Redesigning an antibody Fv against glutaredoxin

The target is glutaredoxin from Gammaproteobacteria: MTTLTLYHREGCHLCDNMADALTPLAAELRFTLAYVDIDADPELRQRFNEKIPVLMVGEDVVCCHFLDEKALRQALTDG

The starting Fv, with VH and VL each numbered sequentially: VH: EVQLVESGGGLVKPGGSLKLSCAASGFTVGKYWMSWVRQSPEKRLEWVATIKSYSDETYYPDSVKGRFTISRDNAKNTLYLQMSSLRSDDTAIYYCTRALGKGSAFLYWGQGTILTVSS VL: DIVVTQSPKFMSTSAGDRVSITCKARQDISYRLNWYQQKPGQSPKLLIYRTVWLLTGVPDRFTGSGSGTDFTLTISSVQSEDVADYFCQQSYSTSVTFGAGTKLELK

Here is the predicted structure of the unmutated complex.
Amino acid sequence: MTTLTLYHREGCHLCDNMADALTPLAAELRFTLAYVDIDADPELRQRFNEKIPVLMVGEDVVCCHFLDEKALRQALTDG
Amino acid sequence: EVQLVESGGGLVKPGGSLKLSCAASGFTVGKYWMSWVRQSPEKRLEWVATIKSYSDETYYPDSVKGRFTISRDNAKNTLYLQMSSLRSDDTAIYYCTRALGKGSAFLYWGQGTILTVSS
Amino acid sequence: DIVVTQSPKFMSTSAGDRVSITCKARQDISYRLNWYQQKPGQSPKLLIYRTVWLLTGVPDRFTGSGSGTDFTLTISSVQSEDVADYFCQQSYSTSVTFGAGTKLELK
Repeated sequence: MTTLTLYHREGCHLCDNMADALTPLAAELRFTLAYVDIDADPELRQRFNEKIPVLMVGEDVVCCHFLDEKALRQALTDG
Repeated sequence: EVQLVESGGGLVKPGGSLKLSCAASGFTVGKYWMSWVRQSPEKRLEWVATIKSYSDETYYPDSVKGRFTISRDNAKNTLYLQMSSLRSDDTAIYYCTRALGKGSAFLYWGQGTILTVSS
Repeated sequence: DIVVTQSPKFMSTSAGDRVSITCKARQDISYRLNWYQQKPGQSPKLLIYRTVWLLTGVPDRFTGSGSGTDFTLTISSVQSEDVADYFCQQSYSTSVTFGAGTKLELK
């Protein structure tokens, strides 16, 4: 089962929008969703601070700031 | 490291009052939505109070509205729950929580403090 | 208040089994359903946010699904550390409410 990870911060409306868009796709595309708060880990904060939301499949970035559903579907097919 | 430590629970007679405290560390209490959630002896969970981040705006269910008041002291990094007109069905473990998603979920929980209301 | 109803109340299973716990809301709550785990002697822990989102440190054998009125928490291969009570909680209204809980035990 492929895991998508959404790196987010509390109070981030772009993060909320991306999570909302991904939520119904979980059943259709059969992936697991991980919700990771970058402020809980100094290394994550340093890596992602101004880039959030960041959607990743494994170690590959799929998209930032806005959901790219085409890129997501390609990433799930390629992997 | 986020920690929440509740205190101030005890034995109170019906009609009595009690104030609970929650000492927070690892984050600034004023920057987050904070809540109290209680668990009855039957293990039923019930939300009882929320205070909004960066605000004095508060929210309560009908079961405790008018009897309970949530507040915080940002200088002490402490959350409070003032309870009055206590009833036997207020008997529970009271948890301090840091909420997620504007109070929609409860992310970090303290260990709880026990309130017993008995004649 | 929006009532959510959990089933089963009790579940006894073997390690490695797949188990499912259901939560039914009395009205459409979209995806606004969270899941909590409470191990014996511990405080509740948020497992799943908004139906499908696993929190940090939650094993991927835990899966949330559903929408509207019917929601499911699934453990694909139960481990001994999964012995706990499980609670659903709706967040569709500002007056959030919890299910009555499901106790998971190992045989």

Every structure and every effect on binding described here comes from computation, not from experiment.

1. The first variant carries VL W53Y, in CDR-L2. In the starting design, which is the current lead, W53 packs against target L6, A19, L22, L33 and Y35 and forms a hydrogen bond with T23. Predicted affinity is much lower, and the edit is dropped. The model finds no reliable way to seat the variant. Tyrosine is also aromatic and can donate a hydrogen bond, but its single ring probably cannot cover this hydrophobic patch between helix and strand as the indole does.

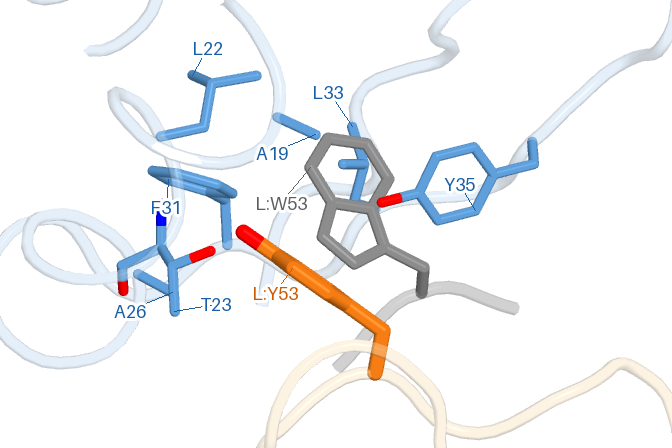
VL W53Y near target A19, L22, T23, L33 and Y35, with the old side chain in gray, the new one in orange and target residues in blue. In every panel, a dashed line is a polar contact in that particular model; the text counts only contacts that most of the models share.

2. VL T56S removes a methyl group from a CDR-L2 residue that only grazes target Y35, V36 and D37. The edit is predicted to be neutral, so the current lead stands. Serine still brushes Y35 and V36, which suggests that neither the methyl group nor the light contact with D37 contributes much.

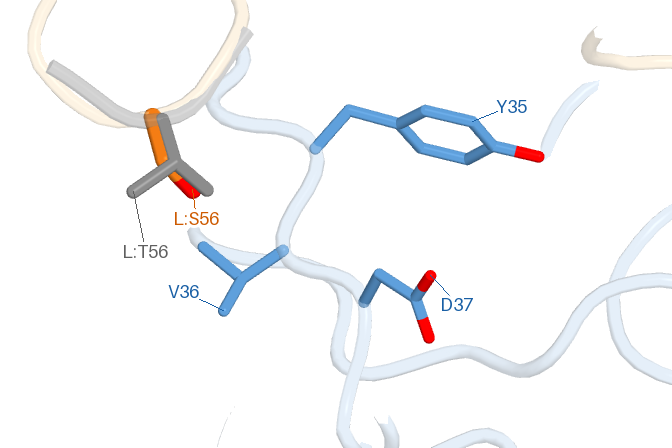
VL T56S beside target Y35, V36 and D37.

3. This variant combines VH Y108I with VL Y31W. Y108, in CDR-H3, lightly touches target A40, while Y31, in CDR-L1, rests on the helix at T23 and P24. By the model, the variant is far less likely to bind, and both edits are discarded. No dependable pose emerges. The larger indole may fit poorly against the helix, but the loss cannot be assigned to either edit alone.

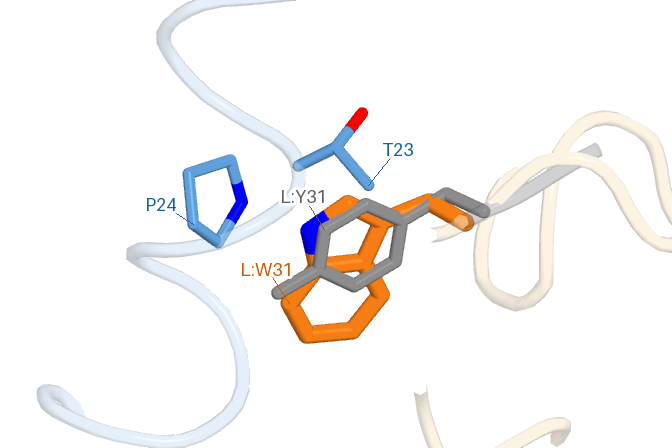
VL Y31W with target T23 and P24.

4. Next comes VH L100I with VL V52G. L100, in CDR-H3, packs against target Y35, and V52, in CDR-L2, against T23 and A26. The modelled interface deteriorates sharply, and the pair is set aside. The placement of the Fv becomes uncertain. Isoleucine branches closer to the backbone than leucine, and glycine gives up the side chain entirely, so either could disturb the packing.

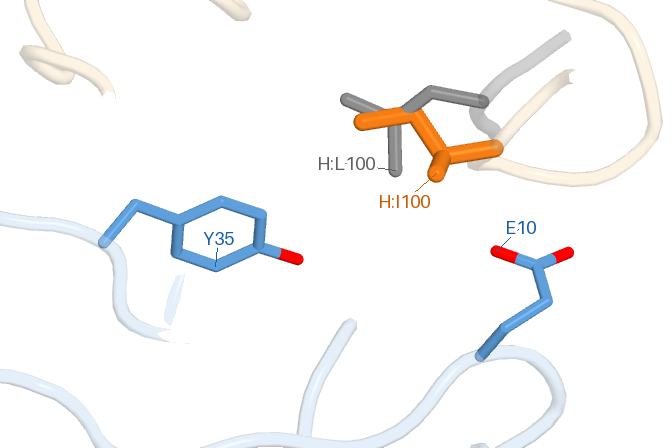
VH L100I with target E10 and Y35.

5. VL Y31I replaces the ring lying on target T23 and P24 with a branched aliphatic group. This edit is predicted to be strongly deleterious, and Y31 stays. The model cannot settle on a bound arrangement. Hydrophobicity alone is evidently insufficient here; a flat ring of tyrosine's size probably suits the proline and its neighbor better.

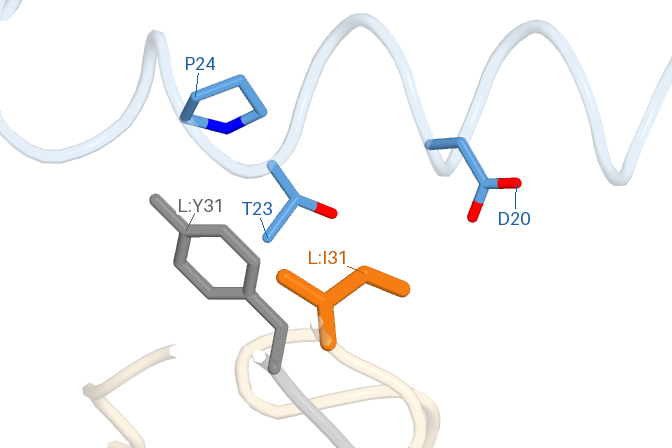
VL Y31I near target D20, T23 and P24.

6. VL Y31K/T56H alters both the tyrosine on target T23 and P24 and the threonine that skims Y35, V36 and D37. Predicted affinity is again much lower, and neither edit is kept. There is no trustworthy pose to inspect. Loss of the ring is a plausible cause, given the previous variant, although histidine may also contribute.

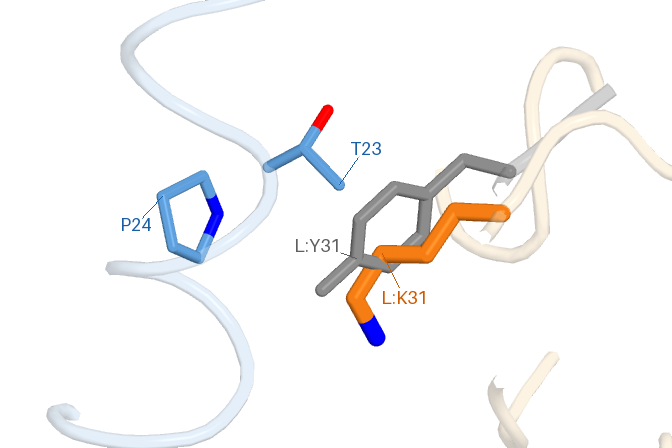
VL Y31K with target T23 and P24.

7. VL L54I edits a CDR-L2 residue whose backbone forms hydrogen bonds with the backbone of target L33 and Y35. The modelled interface improves, and this variant becomes the current lead. I54 makes the same bonds, so the contacts do not explain the gain. One possibility is that isoleucine, being β-branched, favors the extended conformation needed to pair with a target strand.

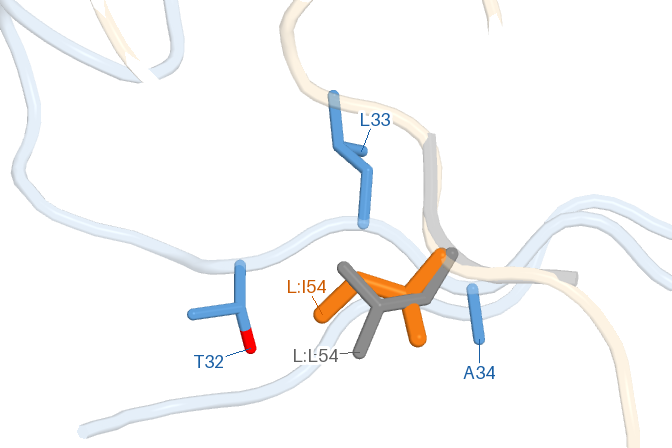
VL L54I beside target T32, L33 and A34.

8. VH L100A trims the leucine that packs against target Y35 to a methyl group. The variant is less likely to bind, by the model, and is not carried forward. A100 loses the packing on Y35 and only brushes E10. Alanine is probably too short to bury the tyrosine ring.

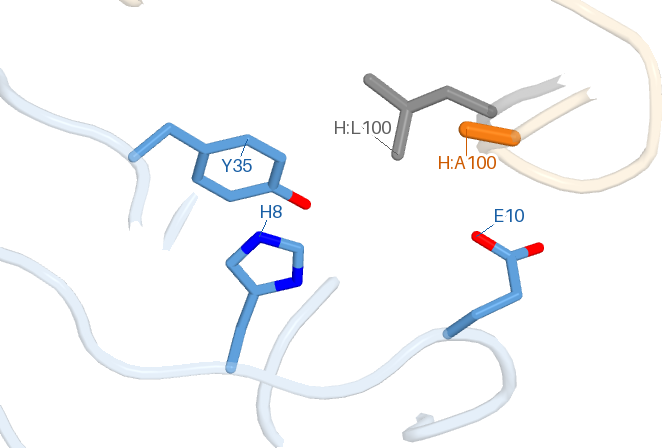
VH L100A with target H8, E10 and Y35.

9. VL R50Y exchanges the CDR-L2 arginine, which forms a salt bridge with target D20, for an uncharged aromatic residue. The modelled interface deteriorates severely, so the current lead is unchanged. No convincing complex is obtained. The likely cost is the lost charge pair, perhaps compounded by placing a rigid ring against the helix.

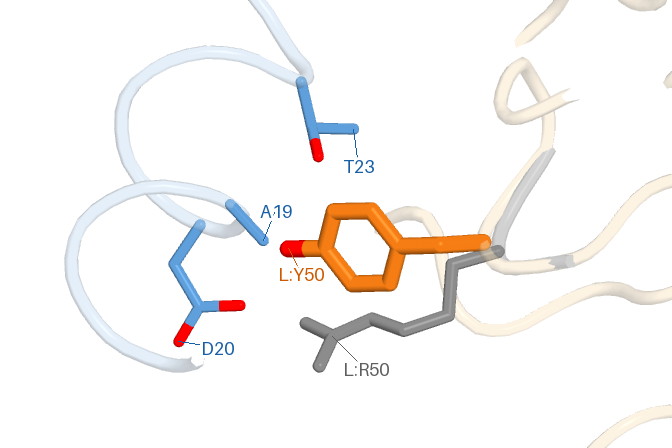
VL R50Y, superimposed on the earlier design's pose, near target A19, D20 and T23.

10. VL W53F/I54L changes two neighbors. In the current lead, W53 packs against target L6, A19, L22, L33, A34 and Y35 and bonds to T23, while I54 pairs with the backbone of L33 and Y35. Predicted affinity is far lower, and both edits are rejected. L54 retains the backbone bonds, and F53 keeps most of the packing but loses the A34 contact and the hydrogen bond to T23. Restoring leucine undoes an earlier gain, yet the size of the drop suggests that the smaller ring, which lacks a donor, is costly too.

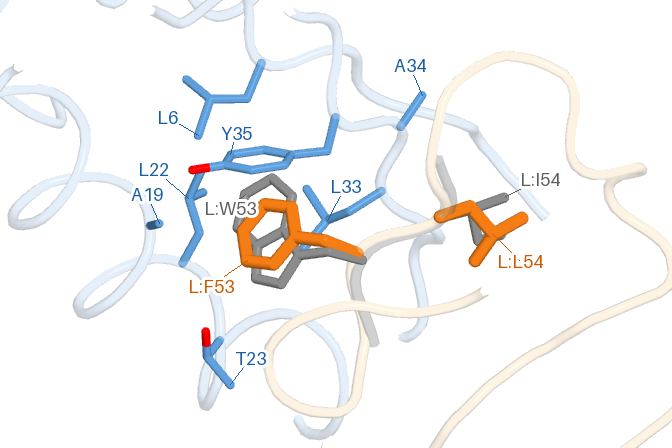
VL W53F/I54L with target L6, A19, L22, T23, L33, A34 and Y35.

11. VH G101Y is paired with VL L55Y. G101, in CDR-H3, forms a backbone hydrogen bond with target E10, and L55, in CDR-L2, has only a glancing contact with Y35. Together the edits are predicted to be highly deleterious, and they go no further. The model gives no firm pose. A bulky ring in place of glycine could distort the loop that holds E10, but the two edits are not separated.

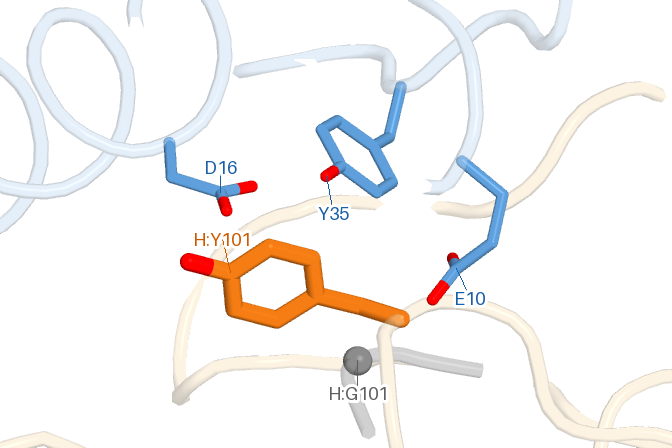
VH G101Y, superimposed on the earlier design's pose, near target E10, D16 and Y35.

12. VH Y108S with VL L55R changes two peripheral residues, which lightly touch target A40 and Y35, respectively. By the model, binding becomes much less likely, and the current lead is retained. The variant cannot be placed with confidence. Such slight contacts do not account for the loss; one or both residues may instead support the loops of the Fv.

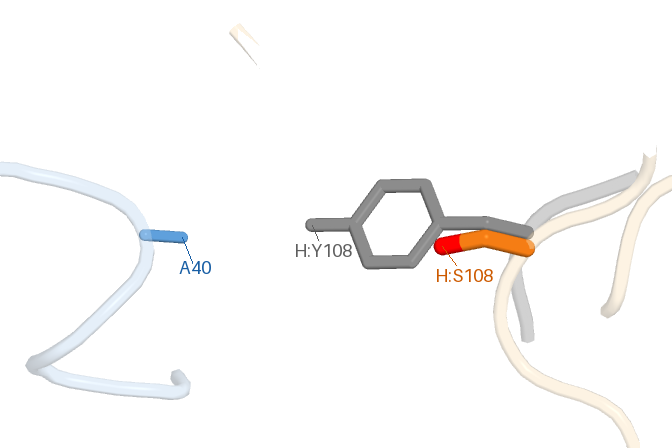
VH Y108S, superimposed on the earlier design's pose, with target A40.

13. VL S30G/R50K edits a CDR-L1 serine with no persistent target contact and the arginine that pairs with target D20. Predicted affinity is higher, and both edits enter the current lead. K50 preserves the salt bridge, while G30 makes no lasting contact. Lysine may meet D20 with better geometry, or glycine may let the loop beside Y31 relax; neither edit can be credited alone.

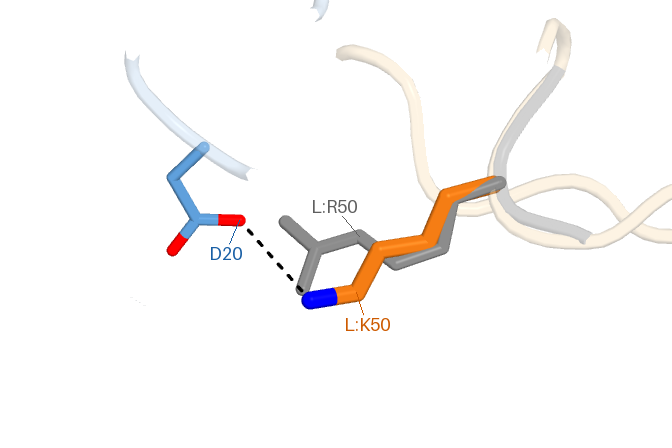
VL R50K with target D20.

14. VL W53P puts proline in place of the tryptophan that covers the hydrophobic patch and bonds to target T23. The modelled interface deteriorates drastically, and W53 remains. No credible pose is found. Proline removes the indole and constrains the backbone, which could also upset the strand pairing at VL I54.

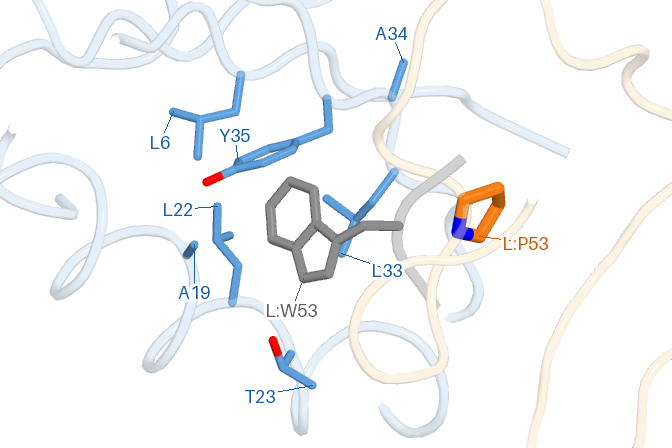
VL W53P, superimposed on the earlier design's pose, with target L6, A19, L22, T23, L33, A34 and Y35.

15. VH G30N/A99N introduces asparagines in CDR-H1 and CDR-H3, at positions without stable target contacts. The pair is predicted to be beneficial, and the variant becomes the current lead. N99 now grazes target E10, while N30 has no steady partner. These contacts explain little, and the gain may come from a change in loop conformation due to either edit or both.

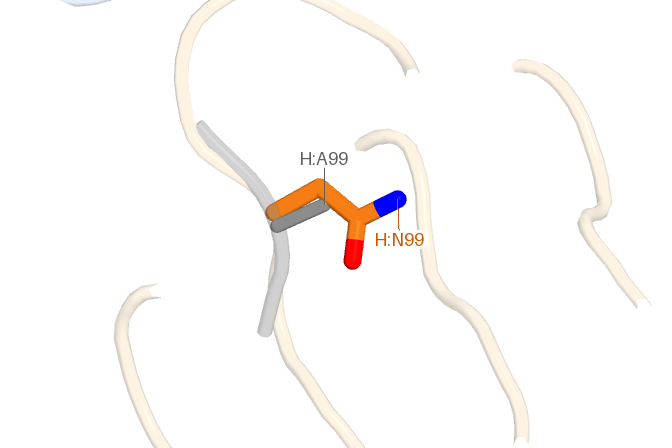
VH A99N, with no target residue close enough to be drawn.

The best design overall carries VH G30N/A99N and VL S30G/R50K/L54I. Its interface is modelled with confidence, and its predicted affinity is much higher than that of the starting Fv.

Its sequence is: VH: EVQLVESGGGLVKPGGSLKLSCAASGFTVNKYWMSWVRQSPEKRLEWVATIKSYSDETYYPDSVKGRFTISRDNAKNTLYLQMSSLRSDDTAIYYCTRNLGKGSAFLYWGQGTILTVSS VL: DIVVTQSPKFMSTSAGDRVSITCKARQDIGYRLNWYQQKPGQSPKLLIYKTVWILTGVPDRFTGSGSGTDFTLTISSVQSEDVADYFCQQSYSTSVTFGAGTKLELK

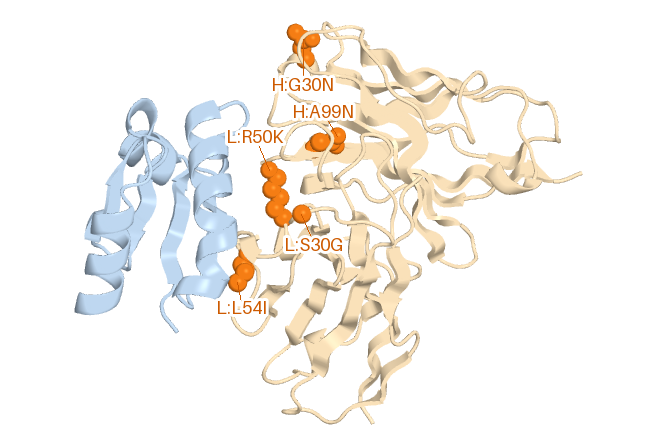
The final complex, with the target in pale blue, the Fv in pale orange and the side chains that differ from the start as orange spheres.

Against this glutaredoxin, the predictions favor an interface centered on CDR-L2. Tryptophan at VL 53 covers target L6, A19, L22, L33, A34 and Y35 and forms a hydrogen bond with T23. Isoleucine is preferred to leucine at VL 54, where the backbone pairs with the target strand. A positive side chain at VL 50 meets D20, with lysine in the best design. VL Y31 and V52 pack against the helix, and VL Y49 and VH L100 against target Y35. The target's E10 is held by VH Y32 and the backbone of VH G101 and K102.

The predictions argue against shrinking VL W53 or VH L100, replacing the ring of VL Y31, or removing the charge at VL 50. Edits at VH G101 and Y108 and at VL V52 and L55 also call for caution, although they fare badly only in combinations and are never tested alone. The modelled gains come from conservative exchanges and edits at the margins that preserve the central contacts.